The target is L-threonine aldolase from Pseudomonadota.

Target sequence: MFFASDNGLGASDKVMKAIVDANAGPTLGYGNDEATKRVERQISDLFEREVGVYMVATGTAANGLALSTLTPPWGIVLCHEESHVIEDECCGPEFFTGGAKLVGIAGAGAKITPDGLNGALAKLGRRVPHHAPVHALSLTQSTELGQLYSIDEVKALTAIAKANNLNVHMDGARFANAVAALGCKPADITWKAGVDVLCFGSTKGGALACEAIIYFDPAKGTEMVRRRMRGGHLLSKHRFLAAQMEAFLGDGHWLDLAGHANAMATRLAKGLAAVPGVRFPYSVQSNGLFPILPKPIEAALKAEGAVFYPWLDKSLPAAFTIGPNDVMVRLVTSFATTADDVDRFVDIATRAAGLIAAE

Starting binder sequence: GPRSAEDLSAEDLKLLLEIRKGVREYEAFYERLVEKHRAAGNEEKAAKPAEKLEGVRALAANEVYRSVSDDELRRLLAQR

Structure prediction before any mutation:
Amino acid sequence: MFFASDNGLGASDKVMKAIVDANAGPTLGYGNDEATKRVERQISDLFEREVGVYMVATGTAANGLALSTLTPPWGIVLCHEESHVIEDECCGPEFFTGGAKLVGIAGAGAKITPDGLNGALAKLGRRVPHHAPVHALSLTQSTELGQLYSIDEVKALTAIAKANNLNVHMDGARFANAVAALGCKPADITWKAGVDVLCFGSTKGGALACEAIIYFDPAKGTEMVRRRMRGGHLLSKHRFLAAQMEAFLGDGHWLDLAGHANAMATRLAKGLAAVPGVRFPYSVQSNGLFPILPKPIEAALKAEGAVFYPWLDKSLPAAFTIGPNDVMVRLVTSFATTADDVDRFVDIATRAAGLIAAE
Amino acid sequence: GPRSAEDLSAEDLKLLLEIRKGVREYEAFYERLVEKHRAAGNEEKAAKPAEKLEGVRALAANEVYRSVSDDELRRLLAQR
């Protein structure tokens, strides 16, 4: 019962086979191989337009390098205050941008609202030369709290961004899970909705290590030729990044994997909703669950070998409180999550609730 | 009110012992944290851990099998 993260699993069998098969024979390095060319075409076809594509091994590198093309060193990047780019990348964005400042916006479910965005814009960049100008907006899809932006929500935010001359970045570490849940076309939730750059993550979704930085206007990505190399993120044996992404995208595999992860999260949520004392301050929209558990139930689950971590409640809705006997936890499902592990987790929680019930 | 544990399965007897162990670990942690802050003269920092300690102690005191000792649970488990 491993629910700590979707980064703790291996790659899918299809992706692993593609890596092994890509080891055969010589090819040109640094992205000059035929598999890289096929992947760039495959991604352009997937997004229904010619795009600029730059593959890297990690999400942190993808986000930092992408943002470095969207803001000068003296610019501001607006993001959610709980976003991975501001909280969990060890100042990677600041490093790659040459010192750009990340400014967090509050919002329920790690979602930025139009009011929150307008409020931040009203306060920032007001006094020349002392105030840094705002250059970019970073959205996370699905969010760090497992919530989704709809197409209309993305359009509302990008309309404000465009009116203020901001570039729009999307952290798509779980983009596959969002697309599978929305049932939309990738183009409709990205460039048709006003997103300029997507960091399309495959690693959490079922690859070993591959992230694609996608420029919907290729001209905006030309600096990445040098920035990726300067950053040390142009792998010489680039065919292994291409092989992963090709297998991940091929025949809808990425949506099958994400659809399974989301289905396991829905199964887990339905089972836990029937357990006395378990509460859900956030709906389960993708593969992330953030329930409030009684401490005895948490103890039972951990003693039975379940792996998961407590979650900080700083963005908890005002209607919810964490009592002294409760803990908010993060549960993450993956492409490798089994129904049997979900059902065991629910069974243990149900039995623990019965054993601790007060009359 | 309190219940007899004689009707619990072997699996539920084990799970109850594991729950009690986990609750005691929380209690010991908060006891140490309260003692640390009070020994440093910091009653303000002790307040949140003391609230959590009181809550964890209430769980143990109000658990439906609270009249059944761990030794009695282990004895019943050995009979399964």

All structures and effects on binding described here were predicted by computation, not measured in a laboratory.

## Round 1: K52→N

The binder's K52, in helix 2, rested against the target's P324. With K52→N, computed binding went up, and the variant became the baseline. N52 only grazed target K295 and P324, while binder V64 gained a backbone hydrogen bond to target A357. Removing a positive charge near K295 may have helped.

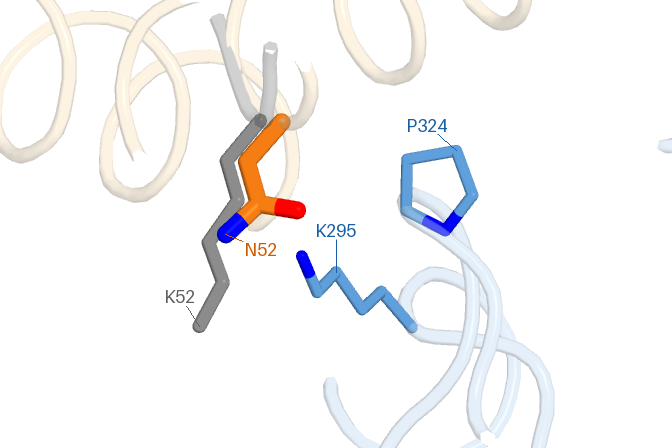
K52→N beside target K295 and P324, with the old side chain gray, the new one orange and target residues blue. In every panel, a dashed line is a polar contact in that particular model; a bond that most other predictions lack is treated as absent in the text.

## Round 2: R3→P

R3, in the binder's N-terminal loop, formed a salt bridge with target E359. R3→P scored level with the baseline and was not kept. Proline made no lasting contact, and binder V64 lost its hydrogen bond, suggesting that neither interaction was essential.

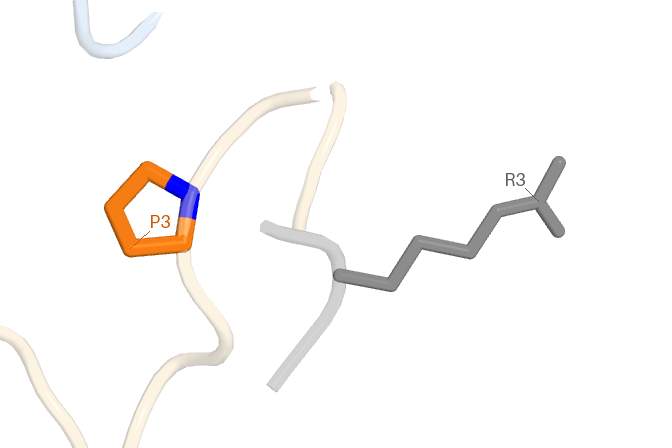
R3→P, with the old binder laid onto the new pose and no target residue close enough to draw.

## Round 3: L15→D

L15, in the binder's helix 1, lay against target A300, E304, R351 and L355. L15→D was expected to reduce affinity sharply. No reliable pose emerged, probably because a short, charged side chain could not replace leucine's nonpolar packing and might repel E304.

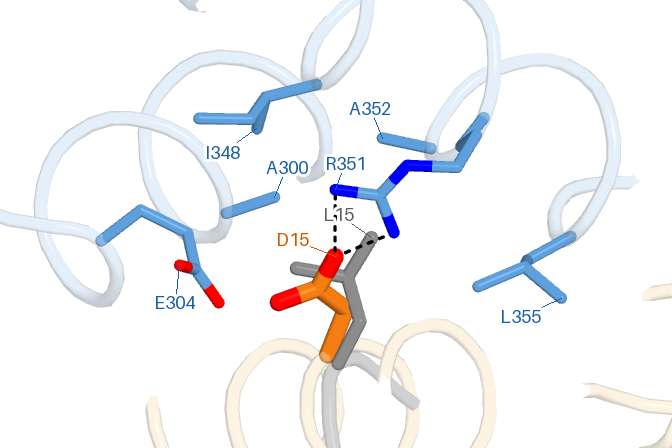
L15→D among target A300, E304, I348, R351, A352 and L355.

## Round 4: P2→R

The binder's P2, in the N-terminal loop, had no persistent target contact. P2→R left computed binding essentially unchanged, so the baseline stood. Arginine found no steady partner either.

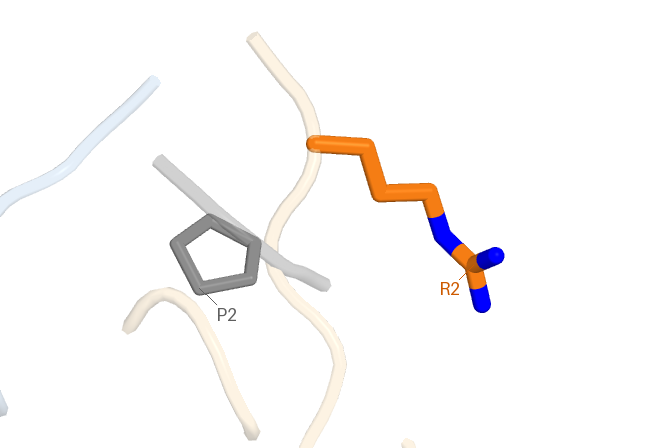
P2→R, with the old binder laid onto the new pose and no target residue near enough to show.

## Round 5: E18→I

Binder E18, in helix 1, leaned on target A303. The calculation strongly disfavored E18→I. Isoleucine still touched A303, but binder L15 exchanged its contact with target E304 for one with A352, and binder V64 lost its hydrogen bond. These small shifts did not clearly account for so large a drop.

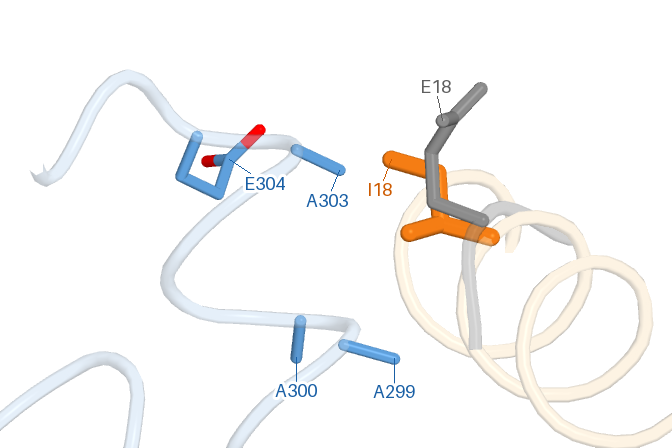
E18→I near target A299, A300, A303 and E304.

## Round 6: Y26→V

The binder's Y26, in helix 1, packed against target K295 and E298 and hydrogen-bonded to E298. Y26→V gave a much poorer predicted binder. Its placement was uncertain, plausibly because valine lacked both the broad ring and the hydroxyl group.

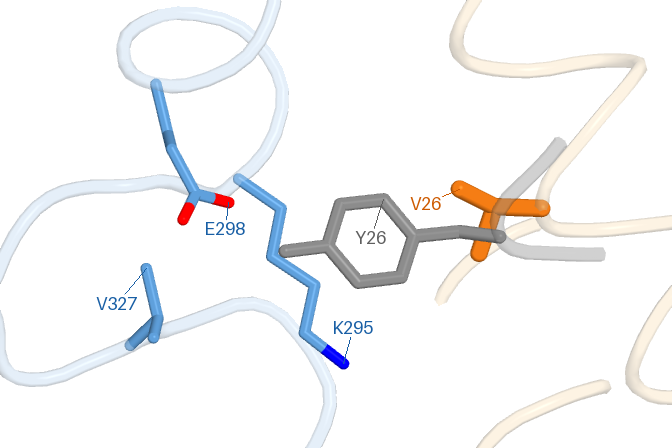
Y26→V with target K295, E298 and V327.

## Round 7: I19→T

From helix 1, binder I19 reached a nonpolar patch formed by target P296, A300, A352, L355 and I356. Computed binding went down steeply with I19→T, and no dependable pose remained. Threonine is branched like isoleucine but smaller and polar, so it probably filled this greasy site poorly.

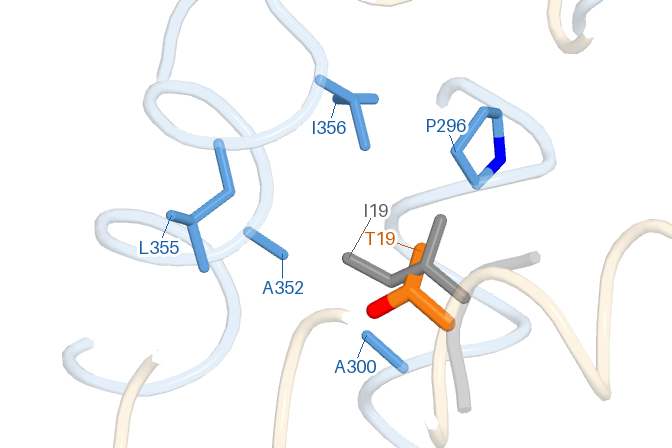
I19→T amid target P296, A300, A352, L355 and I356.

## Round 8: D12→G

D12, early in the binder's helix 1, made a salt bridge with target R351 and touched L355. D12→G scored far below the baseline, and the complex could not be modelled with confidence. Glycine removed the charge pairing and may also have loosened the helix.

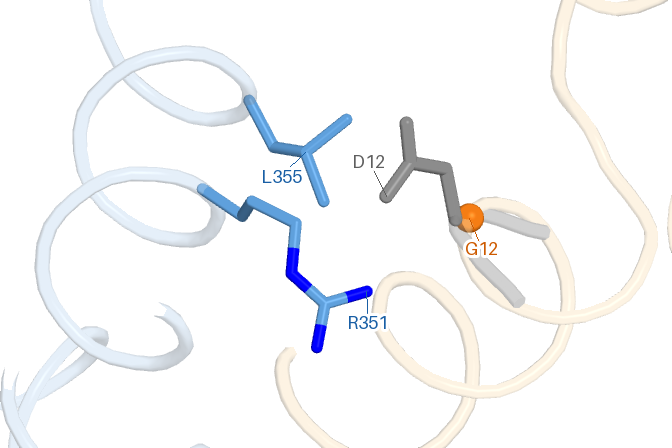
D12→G next to target R351 and L355.

## Round 9: E63→K

E63, in the binder loop after helix 2, only brushed target L355, I356 and A357. E63→K was expected to reduce affinity, and the baseline was retained. Lysine held no steady contact, binder V64 lost its hydrogen bond, and binder L15 picked up target A352. The same shifts at V64 and L15 had been tolerated in round 2, leaving the cause unclear.

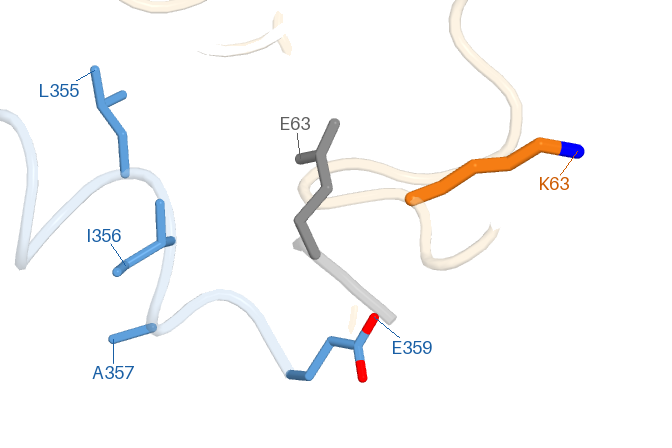
E63→K near target L355, I356, A357 and E359.

## Round 10: Y26→D

Y26→D replaced the binder tyrosine that lay along target K295 and hydrogen-bonded to E298. It was heavily disfavored by the calculation and yielded no trustworthy pose. Like valine, aspartate probably offered too little surface to replace the ring, and its charge may also have repelled E298.

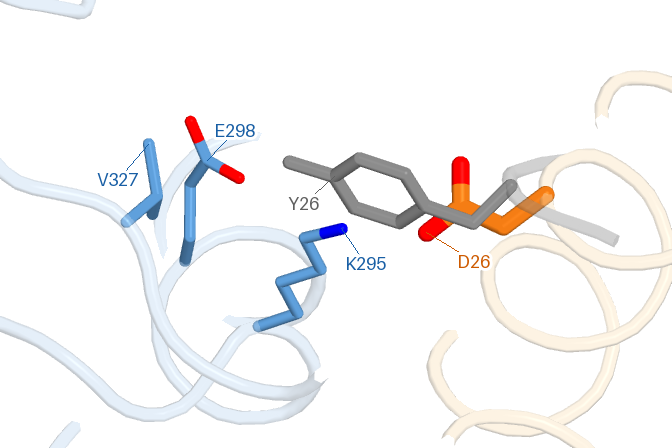
Y26→D with target K295, E298 and V327.

## Round 11: L16→H

The binder's L16, in helix 1, made only glancing contact with target L355. L16→H produced a far poorer predicted binder, without a well-defined pose. So light a contact did not explain the loss, although leucine may have supported the binder's own fold in a way the more polar histidine could not.

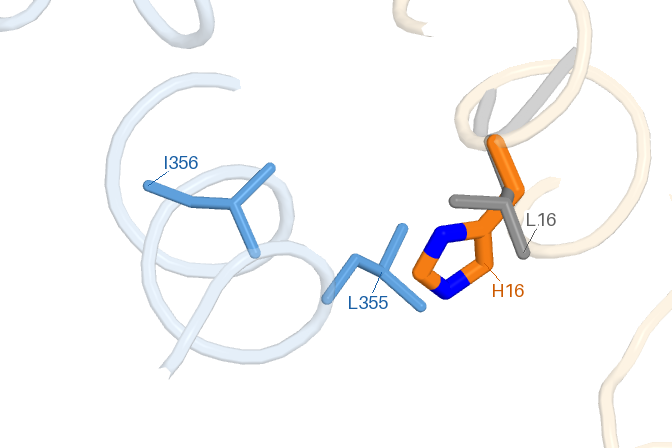
L16→H beside target L355 and I356, with the variant laid onto the earlier design's pose.

## Round 12: Y26→R

Y26→R put a long, positive side chain where the binder's tyrosine had met target K295 and E298. Computed binding fell a long way, and the pose was again unreliable. Arginine could in principle have paired with E298, yet it fared like valine and aspartate, suggesting a need for tyrosine's ring, perhaps together with its hydroxyl.

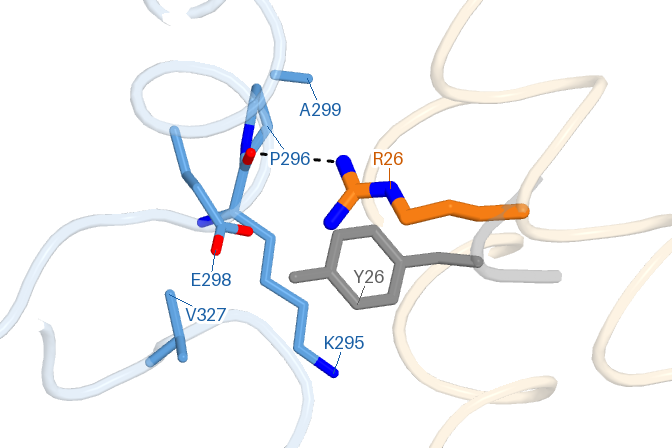
Y26→R among target K295, P296, E298, A299 and V327.

## Round 13: G55→T

G55, in the binder's helix 2, hydrogen-bonded through its backbone to target N325. G55→T scored far below the baseline. Threonine pressed against target P324 instead, binder V56 also lost its hydrogen bond to N325, and binder V64 gained contact with target A358. The added bulk probably kept the helix from approaching this target loop closely.

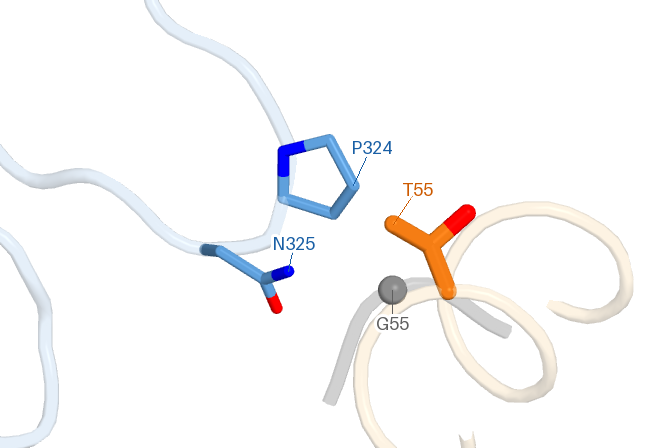
G55→T beside target P324 and N325.

## Round 14: A5→I

A5, in the binder's N-terminal loop, had no stable contact with the target. A5→I was favored by the calculation and joined K52→N in the baseline. Isoleucine made no steady contact either. Binder L15 gained target A352, while binder D12, V23 and V64 lost their contacts with target L355, P296 and A357, respectively. Any benefit was presumably indirect, since these changes offered no clear explanation.

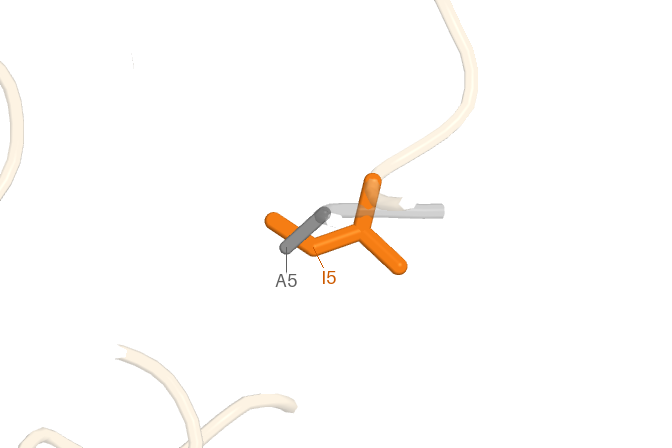
A5→I, with no target residue close enough to draw.

## Round 15: P2→R

In the new baseline, binder P2 rested on target E359. Tried in this setting, P2→R scored about the same and was not adopted. Arginine only skimmed E359 and formed no salt bridge, so the opposite charges apparently added little.

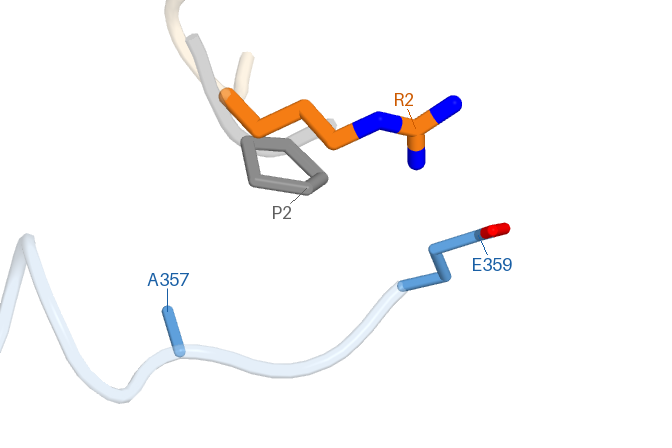
P2→R near target A357 and E359.

## Round 16: E31→Q

The binder's E31, in helix 1, had no regular partner on the target. E31→Q made no appreciable difference to predicted affinity, and the baseline stayed. Glutamine likewise made no lasting contact, suggesting that this charge mattered little.

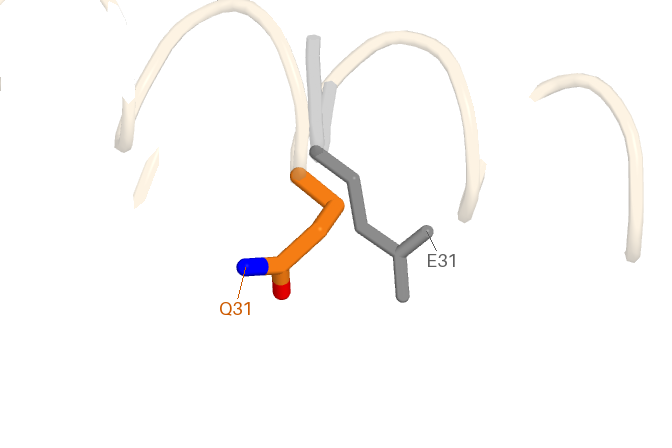
E31→Q, with no target residue near enough to show.

## The final design and what the predictions favor

The best design carried A5→I and K52→N. It was a far better predicted binder than the starting design, with a confidently modelled interface.

Final binder sequence: GPRSIEDLSAEDLKLLLEIRKGVREYEAFYERLVEKHRAAGNEEKAAKPAENLEGVRALAANEVYRSVSDDELRRLLAQR

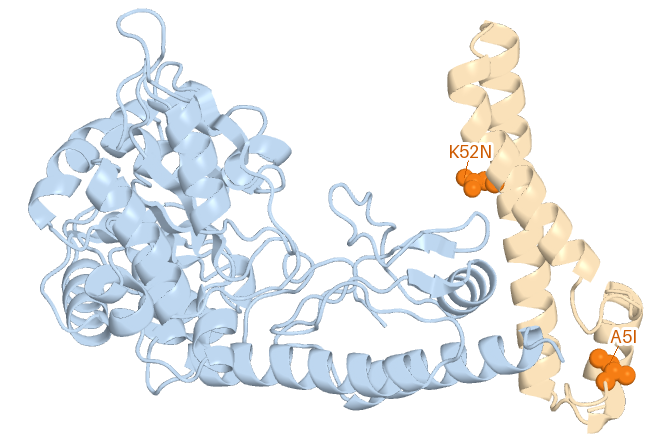
The whole final complex, with the target pale blue, the binder pale orange and the side chains that differ from the start as orange spheres.

For this target, the predictions favored an interface carried by the binder's helix 1. Its nonpolar L15 and I19 covered the target patch around P296, A300, A352, L355 and I356. On either side, binder D12 supplied a negative charge to pair with target R351, and binder Y26 supplied a ring and a hydroxyl for target K295 and E298. Binder Y30 hydrogen-bonded to target K295, and binder L8, L59 and Y65 added packing, although these four were never varied.

The calculations also preferred keeping the binder's L16, E18, G55 and E63, though their final contacts did not show why. Asparagine at binder position 52 and isoleucine at 5 were favored without forming firm target contacts, while the substitutions tried at 2, 3 and 31 were neutral. The changes to avoid, on these predictions, were smaller polar or charged side chains at 15 and 19, loss of the acidic side chain at 12, loss of the ring at 26, and added bulk at 55.